# Mutating a minibinder against an Acinetobacter DUF4468 protein

The target was a DUF4468 domain-containing protein from Acinetobacter, possibly just one domain of it.

Target sequence: MNKQYILLISLLLAPTVNANLPRTKPLFAQMKNNQLCIFIQDDKASLGYENRAYVYTTNLDELSSRSDDYEKIYYNIEIPKGFKNCISIPLDHIERNKPHDIFIELDKTYSFRICISDKNQIYRVDQSQKCSNELYEVKEQKAQSLLDRIFAKIKEILARLFG

Starting binder, 66 residues in three helices: MPPLTEEEEKEFRRLRREAMRYLMSGDFRAFAETFARLADLVERGPDNPRVRAGYERLKAKLEELQ

Modelled complex:
Amino acid sequence: MNKQYILLISLLLAPTVNANLPRTKPLFAQMKNNQLCIFIQDDKASLGYENRAYVYTTNLDELSSRSDDYEKIYYNIEIPKGFKNCISIPLDHIERNKPHDIFIELDKTYSFRICISDKNQIYRVDQSQKCSNELYEVKEQKAQSLLDRIFAKIKEILARLFG
Amino acid sequence: MPPLTEEEEKEFRRLRREAMRYLMSGDFRAFAETFARLADLVERGPDNPRVRAGYERLKAKLEELQ
């Protein structure tokens, strides 16, 4: 492994603008029995390596220890495509009123960014990565431009490092 | 060739989650540093299928950004 790529990547990424996030495919959610029920809407989805779905949450608060974050690998499951067939995350893993990324990694990566209120309602996260007053509704996307150019460069470097 | 231990696989997954966190938050300096640690784990276990699958996922994610 060549440490020179670490230095080059750091130099290419500074300074960076946090307004243009990398794209993942949309993840959807509803509350079900006081758990976060997550699913996707992608007809072409298939399970990942070893027929697995890798599900995790990430507390985005700077002061979080992240010790309560959810992480689980599911094997040979039916891909969650709706409220009736979803993956449920117990809310013990989601600190209230803090922004979280929620991921399902299949053959592709699905995610969204949310907050859960003290009343167990799902809210959107704003451009400053803070919980907003806007209730979550299905299917919202933002275009990514500058970060797409930066990630094309990173992809080129990754191909050299990992083949 | 010794396989990665269970603890090393957990560390690989933790580093991958950490890398994704920095990437999705736009902290590209921290992403690069975390990616370097992930690369070190790959060098120690080149024949580990789960480590290799993790790298392929990173490559696929970068392709999805295009």

All structures and binding outcomes here were computed from predicted interfaces, not measured.

The binder's first helix lay across the target's strands, near Tyr54, Tyr56, Glu71, Phe103 and Glu105. Its third helix reached the target loops bearing Pro22, Tyr49 and Glu50, while its second met the target's N-terminal stretch. Each trial mutated the working design, meaning the best binder so far.

1. R13K changed a first-helix arginine that rested against the target's Tyr54 and Ile73 and formed a salt bridge with its Glu71. Predicted affinity was far lower, and the complex could not be modelled reliably. Lysine keeps the charge, so arginine's reach and flat guanidinium group probably mattered too.

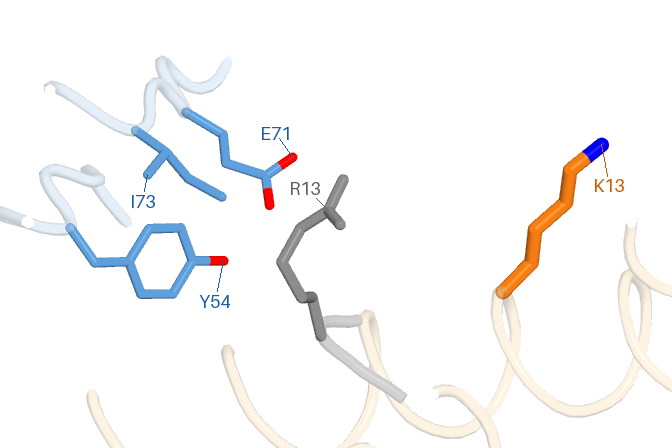
R13K overlaid on the earlier pose near target Tyr54, Glu71 and Ile73, with the old side chain gray, the new one orange and target residues blue. Throughout, dashed lines are the polar contacts of just the one model drawn; only those that persist from model to model count as bonds in the text.

2. R13V put a small, branched hydrophobe in place of the same arginine. The calculation strongly disfavored it and again found no dependable placement. Valine cannot pair with the target's Glu71 and is probably too short to cover its Tyr54 and Ile73.

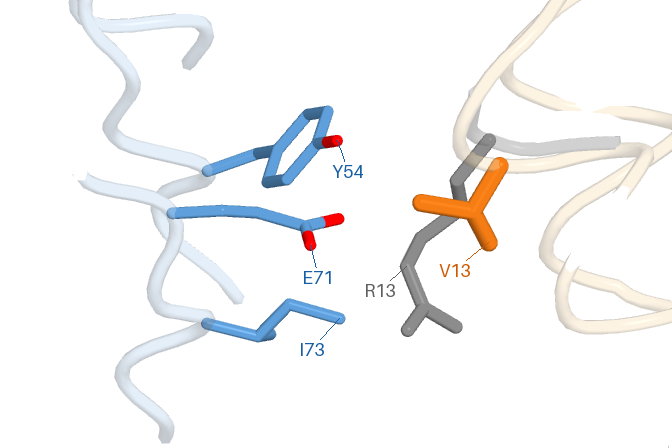
R13V overlaid on the earlier pose near target Tyr54, Glu71 and Ile73.

3. R16Y replaced a first-helix salt bridge partner of the target's Glu105. It was expected to enhance affinity and entered the working design. The binder shifted, and Tyr16 hydrogen-bonded to Glu105 while lying against it and the target's Tyr54 and Tyr56. Tyrosine likely suited this spot by adding aromatic packing while still engaging the acid.

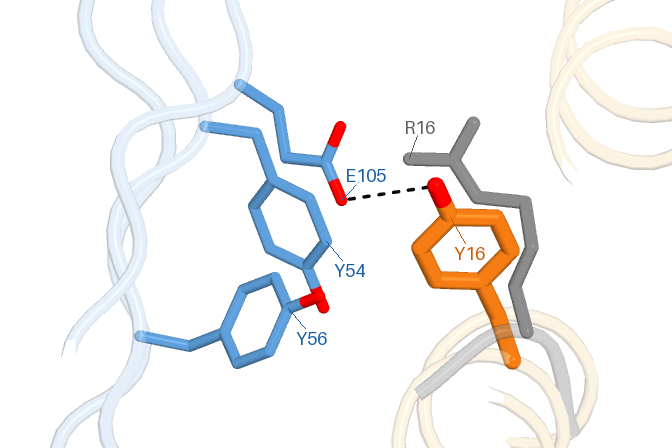
R16Y with target Tyr54, Tyr56 and Glu105.

4. L23R placed a charge late in the first helix, where leucine had leaned on the target's Pro22. The modelled interface deteriorated, so leucine stayed. The new arginine hydrogen-bonded to Pro22's backbone and touched the target's Leu21 and Thr24, but the binder moved. Its Arg13, Tyr16 and Arg17 each lost some packing, which may have outweighed the gains.

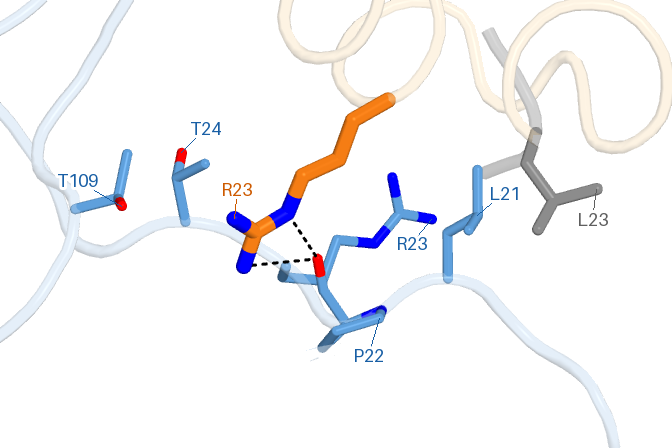
L23R, with the old binder overlaid on the new pose, near target Leu21, Pro22 and Thr24.

5. R50G, Y55Q and R57A altered the third helix. Arg50 had touched the target's Tyr49 and Arg52 and paired with its Glu50. Arg57 had paired with the target's Glu105 and hydrogen-bonded to the backbone of Leu106 and Asp107, whereas Tyr55 had no lasting contact. This variant was expected to be a much weaker binder and was dropped. The pose changed, and none of the replacements held the target. Losing the arginines is a plausible cause, though glycine might also have loosened the helix.

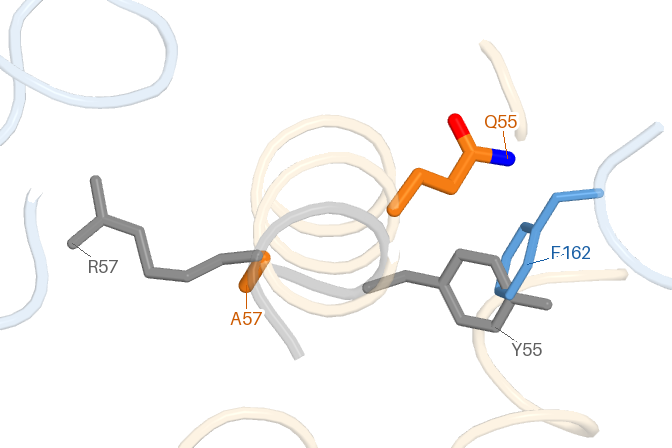
R57A and Y55Q, with the old binder overlaid on the new pose, near target Phe162.

6. A53I enlarged a third-helix residue that only grazed the target's Tyr49. Predicted affinity was higher, and the mutation was kept. Isoleucine settled against the ring, probably filling space that alanine left open. Further along the helix, Lys61 gained contact with the target's Pro22, and Glu64 bonded to the backbone of the target's Arg23.

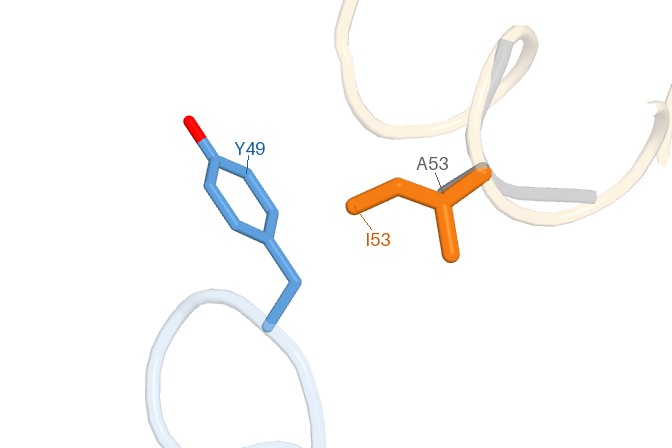
A53I with target Tyr49.

7. R13D reversed the charge facing the target's Tyr54, Ile73 and Glu71. It was expected to reduce affinity and was set aside. Aspartate lost the packing and put a negative charge near Glu71, a likely repulsion. The contacts do not explain why it fared less badly than lysine or valine had.

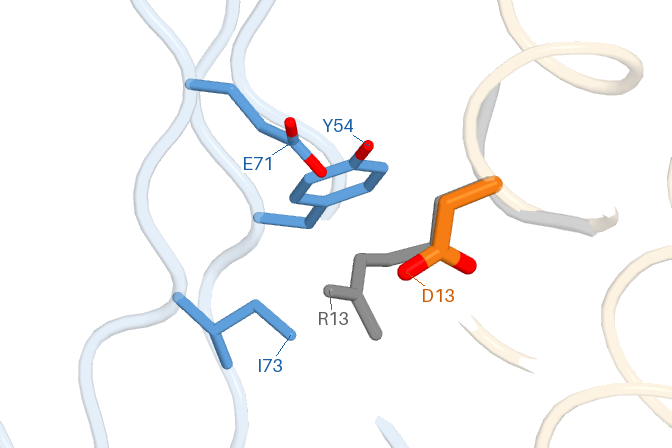
R13D with target Tyr54, Glu71 and Ile73.

8. R13L, R21D and E64A came together. They removed Arg13's salt bridge and packing, Arg21's contacts with the target's Thr58, Leu60 and Arg66, and Glu64's bond to the target backbone. The set was heavily disfavored by the calculation, with no trustworthy pose. Earlier results made the loss of Arg13 a suspect, but the mutations' effects could not be separated.

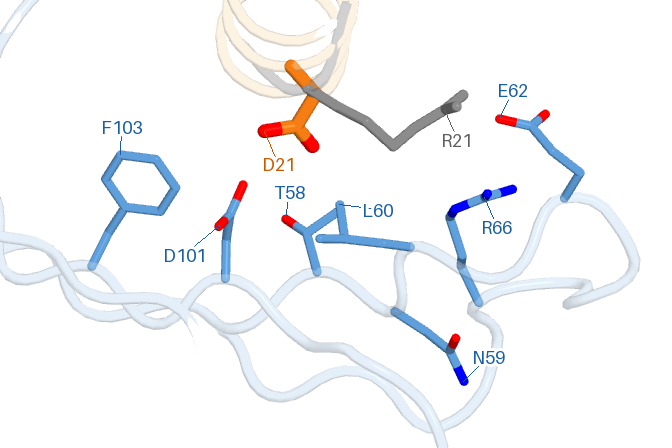
R21D overlaid on the earlier pose near target Thr58, Leu60 and Arg66.

9. P49K exchanged a proline near the start of the third helix, which sat against the target's Tyr49. The modelled interface improved, and lysine joined the working design. It packed against the same tyrosine, so the contacts offer no clear explanation, although a long, positively charged side chain can suit an aromatic face.

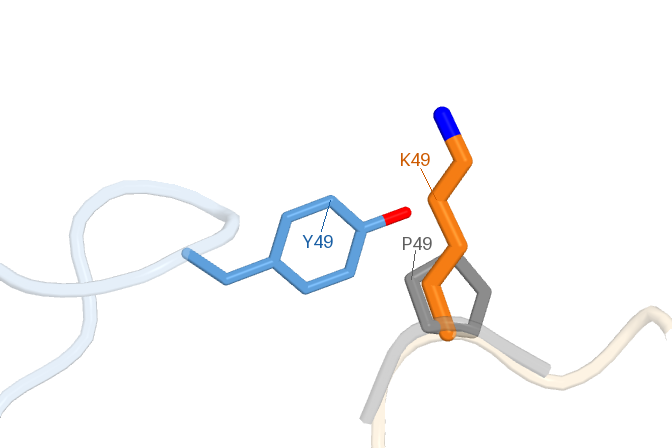
P49K with target Tyr49.

10. S25N changed the end of the first helix, where serine hydrogen-bonded to the target's Gln129. Predicted affinity was essentially unchanged, and serine remained. Asparagine bonded to both Gln129 and the target's Arg113, but the binder's Glu64 lost its backbone bond, perhaps offsetting the gain.

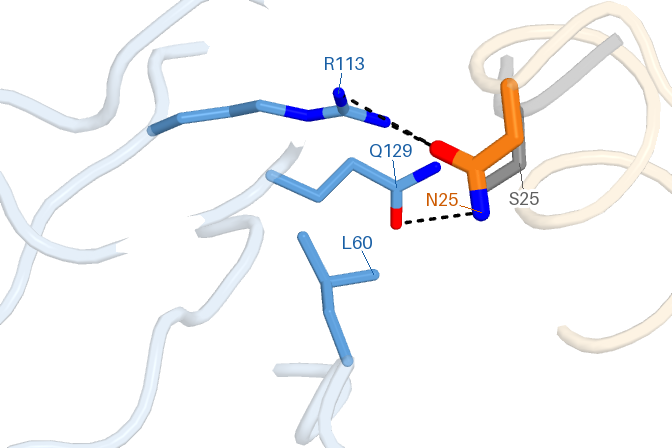
S25N with target Leu60, Arg113 and Gln129.

11. S25N was next combined with A39G and E64D. Ser25 had bonded to the target's Gln129, second-helix Ala39 had brushed its Gln4, and Glu64 had bonded to its Arg23 backbone. The result was expected to be a stronger binder, and all three were carried forward. Asn25 bonded to the target's Arg113 and rested on Gln129, while Gly39 and Asp64 made no lasting contact. Since S25N alone had been neutral, the gain seemed to need at least one companion mutation, for reasons the contacts leave unclear.

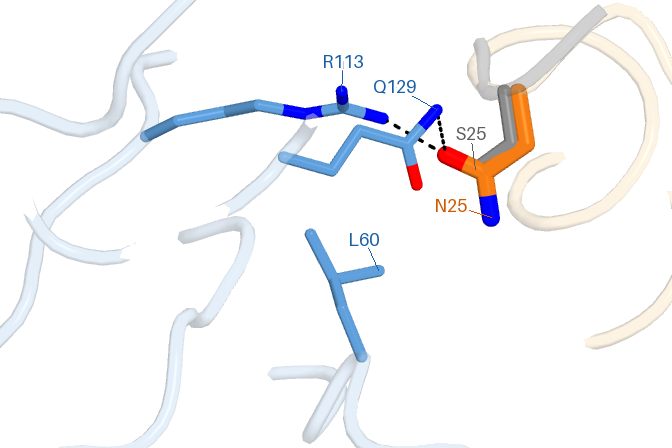
S25N with target Leu60, Arg113 and Gln129.

12. Q66R changed the binder's last residue, which lightly touched the target's Ser10. The calculation was about indifferent, so glutamine stayed. The pose shifted and arginine met the target's Leu12, but a contact at a chain end may be too mobile to add much.

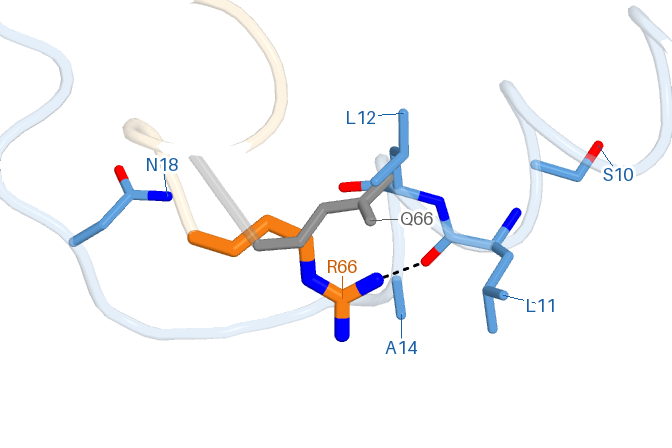
Q66R near target Ser10, Leu11 and Leu12.

13. K61E reversed the charge of a third-helix lysine that now lay against the target's Thr109. It was expected to reduce affinity sharply and was discarded. The binder moved, and glutamate only skimmed the target's Arg23. Lysine's longer hydrocarbon stem may have been needed against Thr109, though its charge could also have mattered.

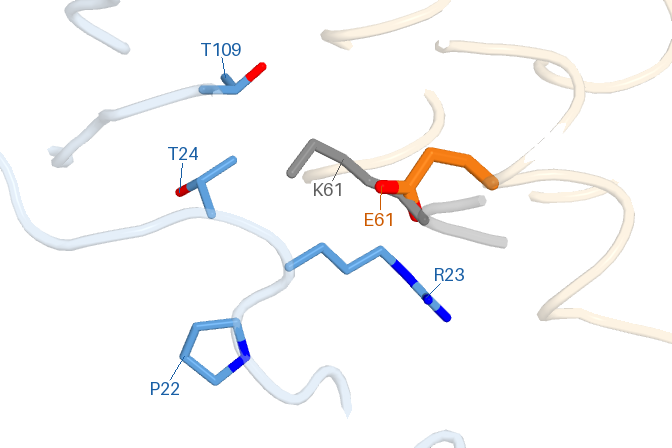
K61E near target Pro22, Arg23, Thr24 and Thr109.

14. R17Q, N25Q and F35L were tried as a group. First-helix Arg17 had hydrogen-bonded to the target's Tyr54, lain against its Tyr56 and paired with its Glu71. Asn25 had met the target's Arg113 and Gln129, and Phe35 had grazed its Leu7. Predicted affinity was much lower, and none was kept. Gln17 reached the same partners but without a salt bridge, Gln25 made only faint contact, and Leu35 made no steady one. Lost charge pairing may have contributed, along with reduced packing by the binder's Arg13, Tyr16 and Lys61.

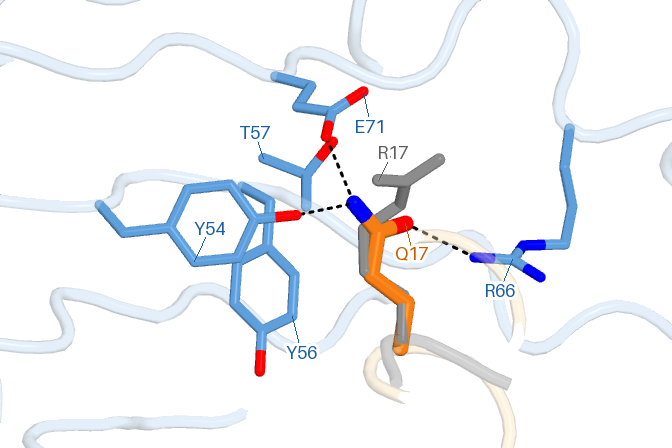
R17Q with target Tyr54, Tyr56 and Glu71.

15. R17N changed only the arginine spanning the target's Tyr54, Tyr56 and Glu71. The calculation strongly disfavored it and gave no reliable arrangement. Short, neutral asparagine probably could not combine ring packing with a hold on the acid.

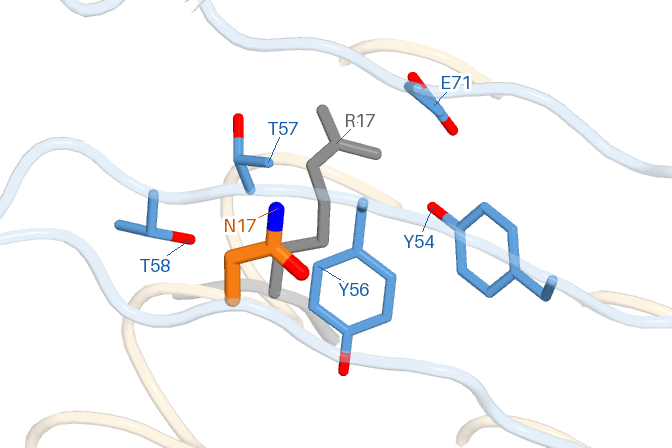
R17N overlaid on the earlier pose near target Tyr54, Tyr56 and Glu71.

16. L23V, L65K and Q66E altered Leu23, which met the target's Pro22, third-helix Leu65, which covered the target's Asn20, Leu21 and Pro22, and the lightly engaged Gln66. The modelled interface deteriorated greatly, and the set was rejected. Val23 hardly reached Pro22, Lys65 and Glu66 had no stable partners, and the binder's Tyr16, Arg17 and Arg21 lost packing. Uncovering the hydrophobic patch around Pro22 was a likely cause, though no mutation was isolated.

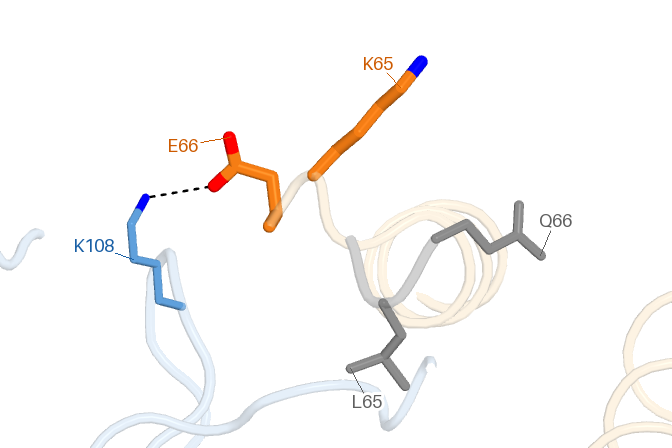
L65K and Q66E, with the old binder overlaid on the new pose, near target Lys108.

17. Y16I, R17A and K61P replaced Tyr16, which met the target's Tyr56 and Glu105, Arg17, which spanned its tyrosines and Glu71, and Lys61, which touched its Thr109. This was expected to be a far weaker binder, and no credible pose emerged. Isoleucine and alanine lack the polar groups to engage those acids, and proline can disrupt a helix, so any of the three could have contributed.

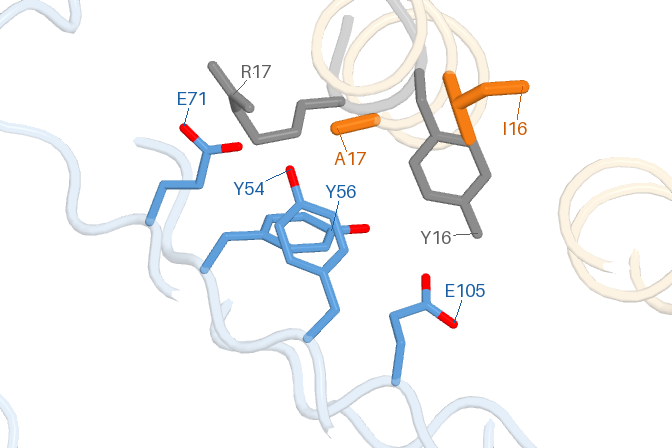
Y16I and R17A overlaid on the earlier pose near target Tyr54, Tyr56, Glu71 and Glu105.

The best design was the one from trial 11, carrying R16Y, S25N, A39G, P49K, A53I and E64D. Its interface was confidently modelled, and its predicted affinity was far higher than the starting binder's.

Final sequence: MPPLTEEEEKEFRRLYREAMRYLMNGDFRAFAETFARLGDLVERGPDNKRVRIGYERLKAKLEDLQ

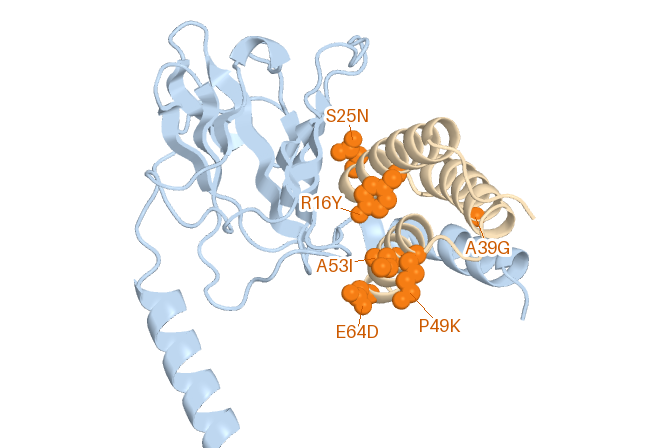
The whole final complex, with the target pale blue, the binder pale orange and side chains that differ from the start as orange spheres.

Against this target, the predictions favor a first helix that offers both packing surface and polar tips to a strand face of tyrosines and glutamates. That means arginine at binder positions 13 and 17, pairing with the target's Glu71 beside Tyr54 and Tyr56, and tyrosine at 16, reaching its Glu105. On the third helix they favor lysine at 49 and isoleucine at 53 against the target's Tyr49, and lysine at 61 against its Thr109. They also support keeping the binder's Leu23 and Leu65 around the target's Pro22, and its Arg50 and Arg57 by the target's Glu50 and Glu105, although the last three were changed only in groups. They disfavor shorter side chains at 13 or 17, even lysine at 13, acids at 13 or 61, and new contacts that come at the cost of the first helix's packing.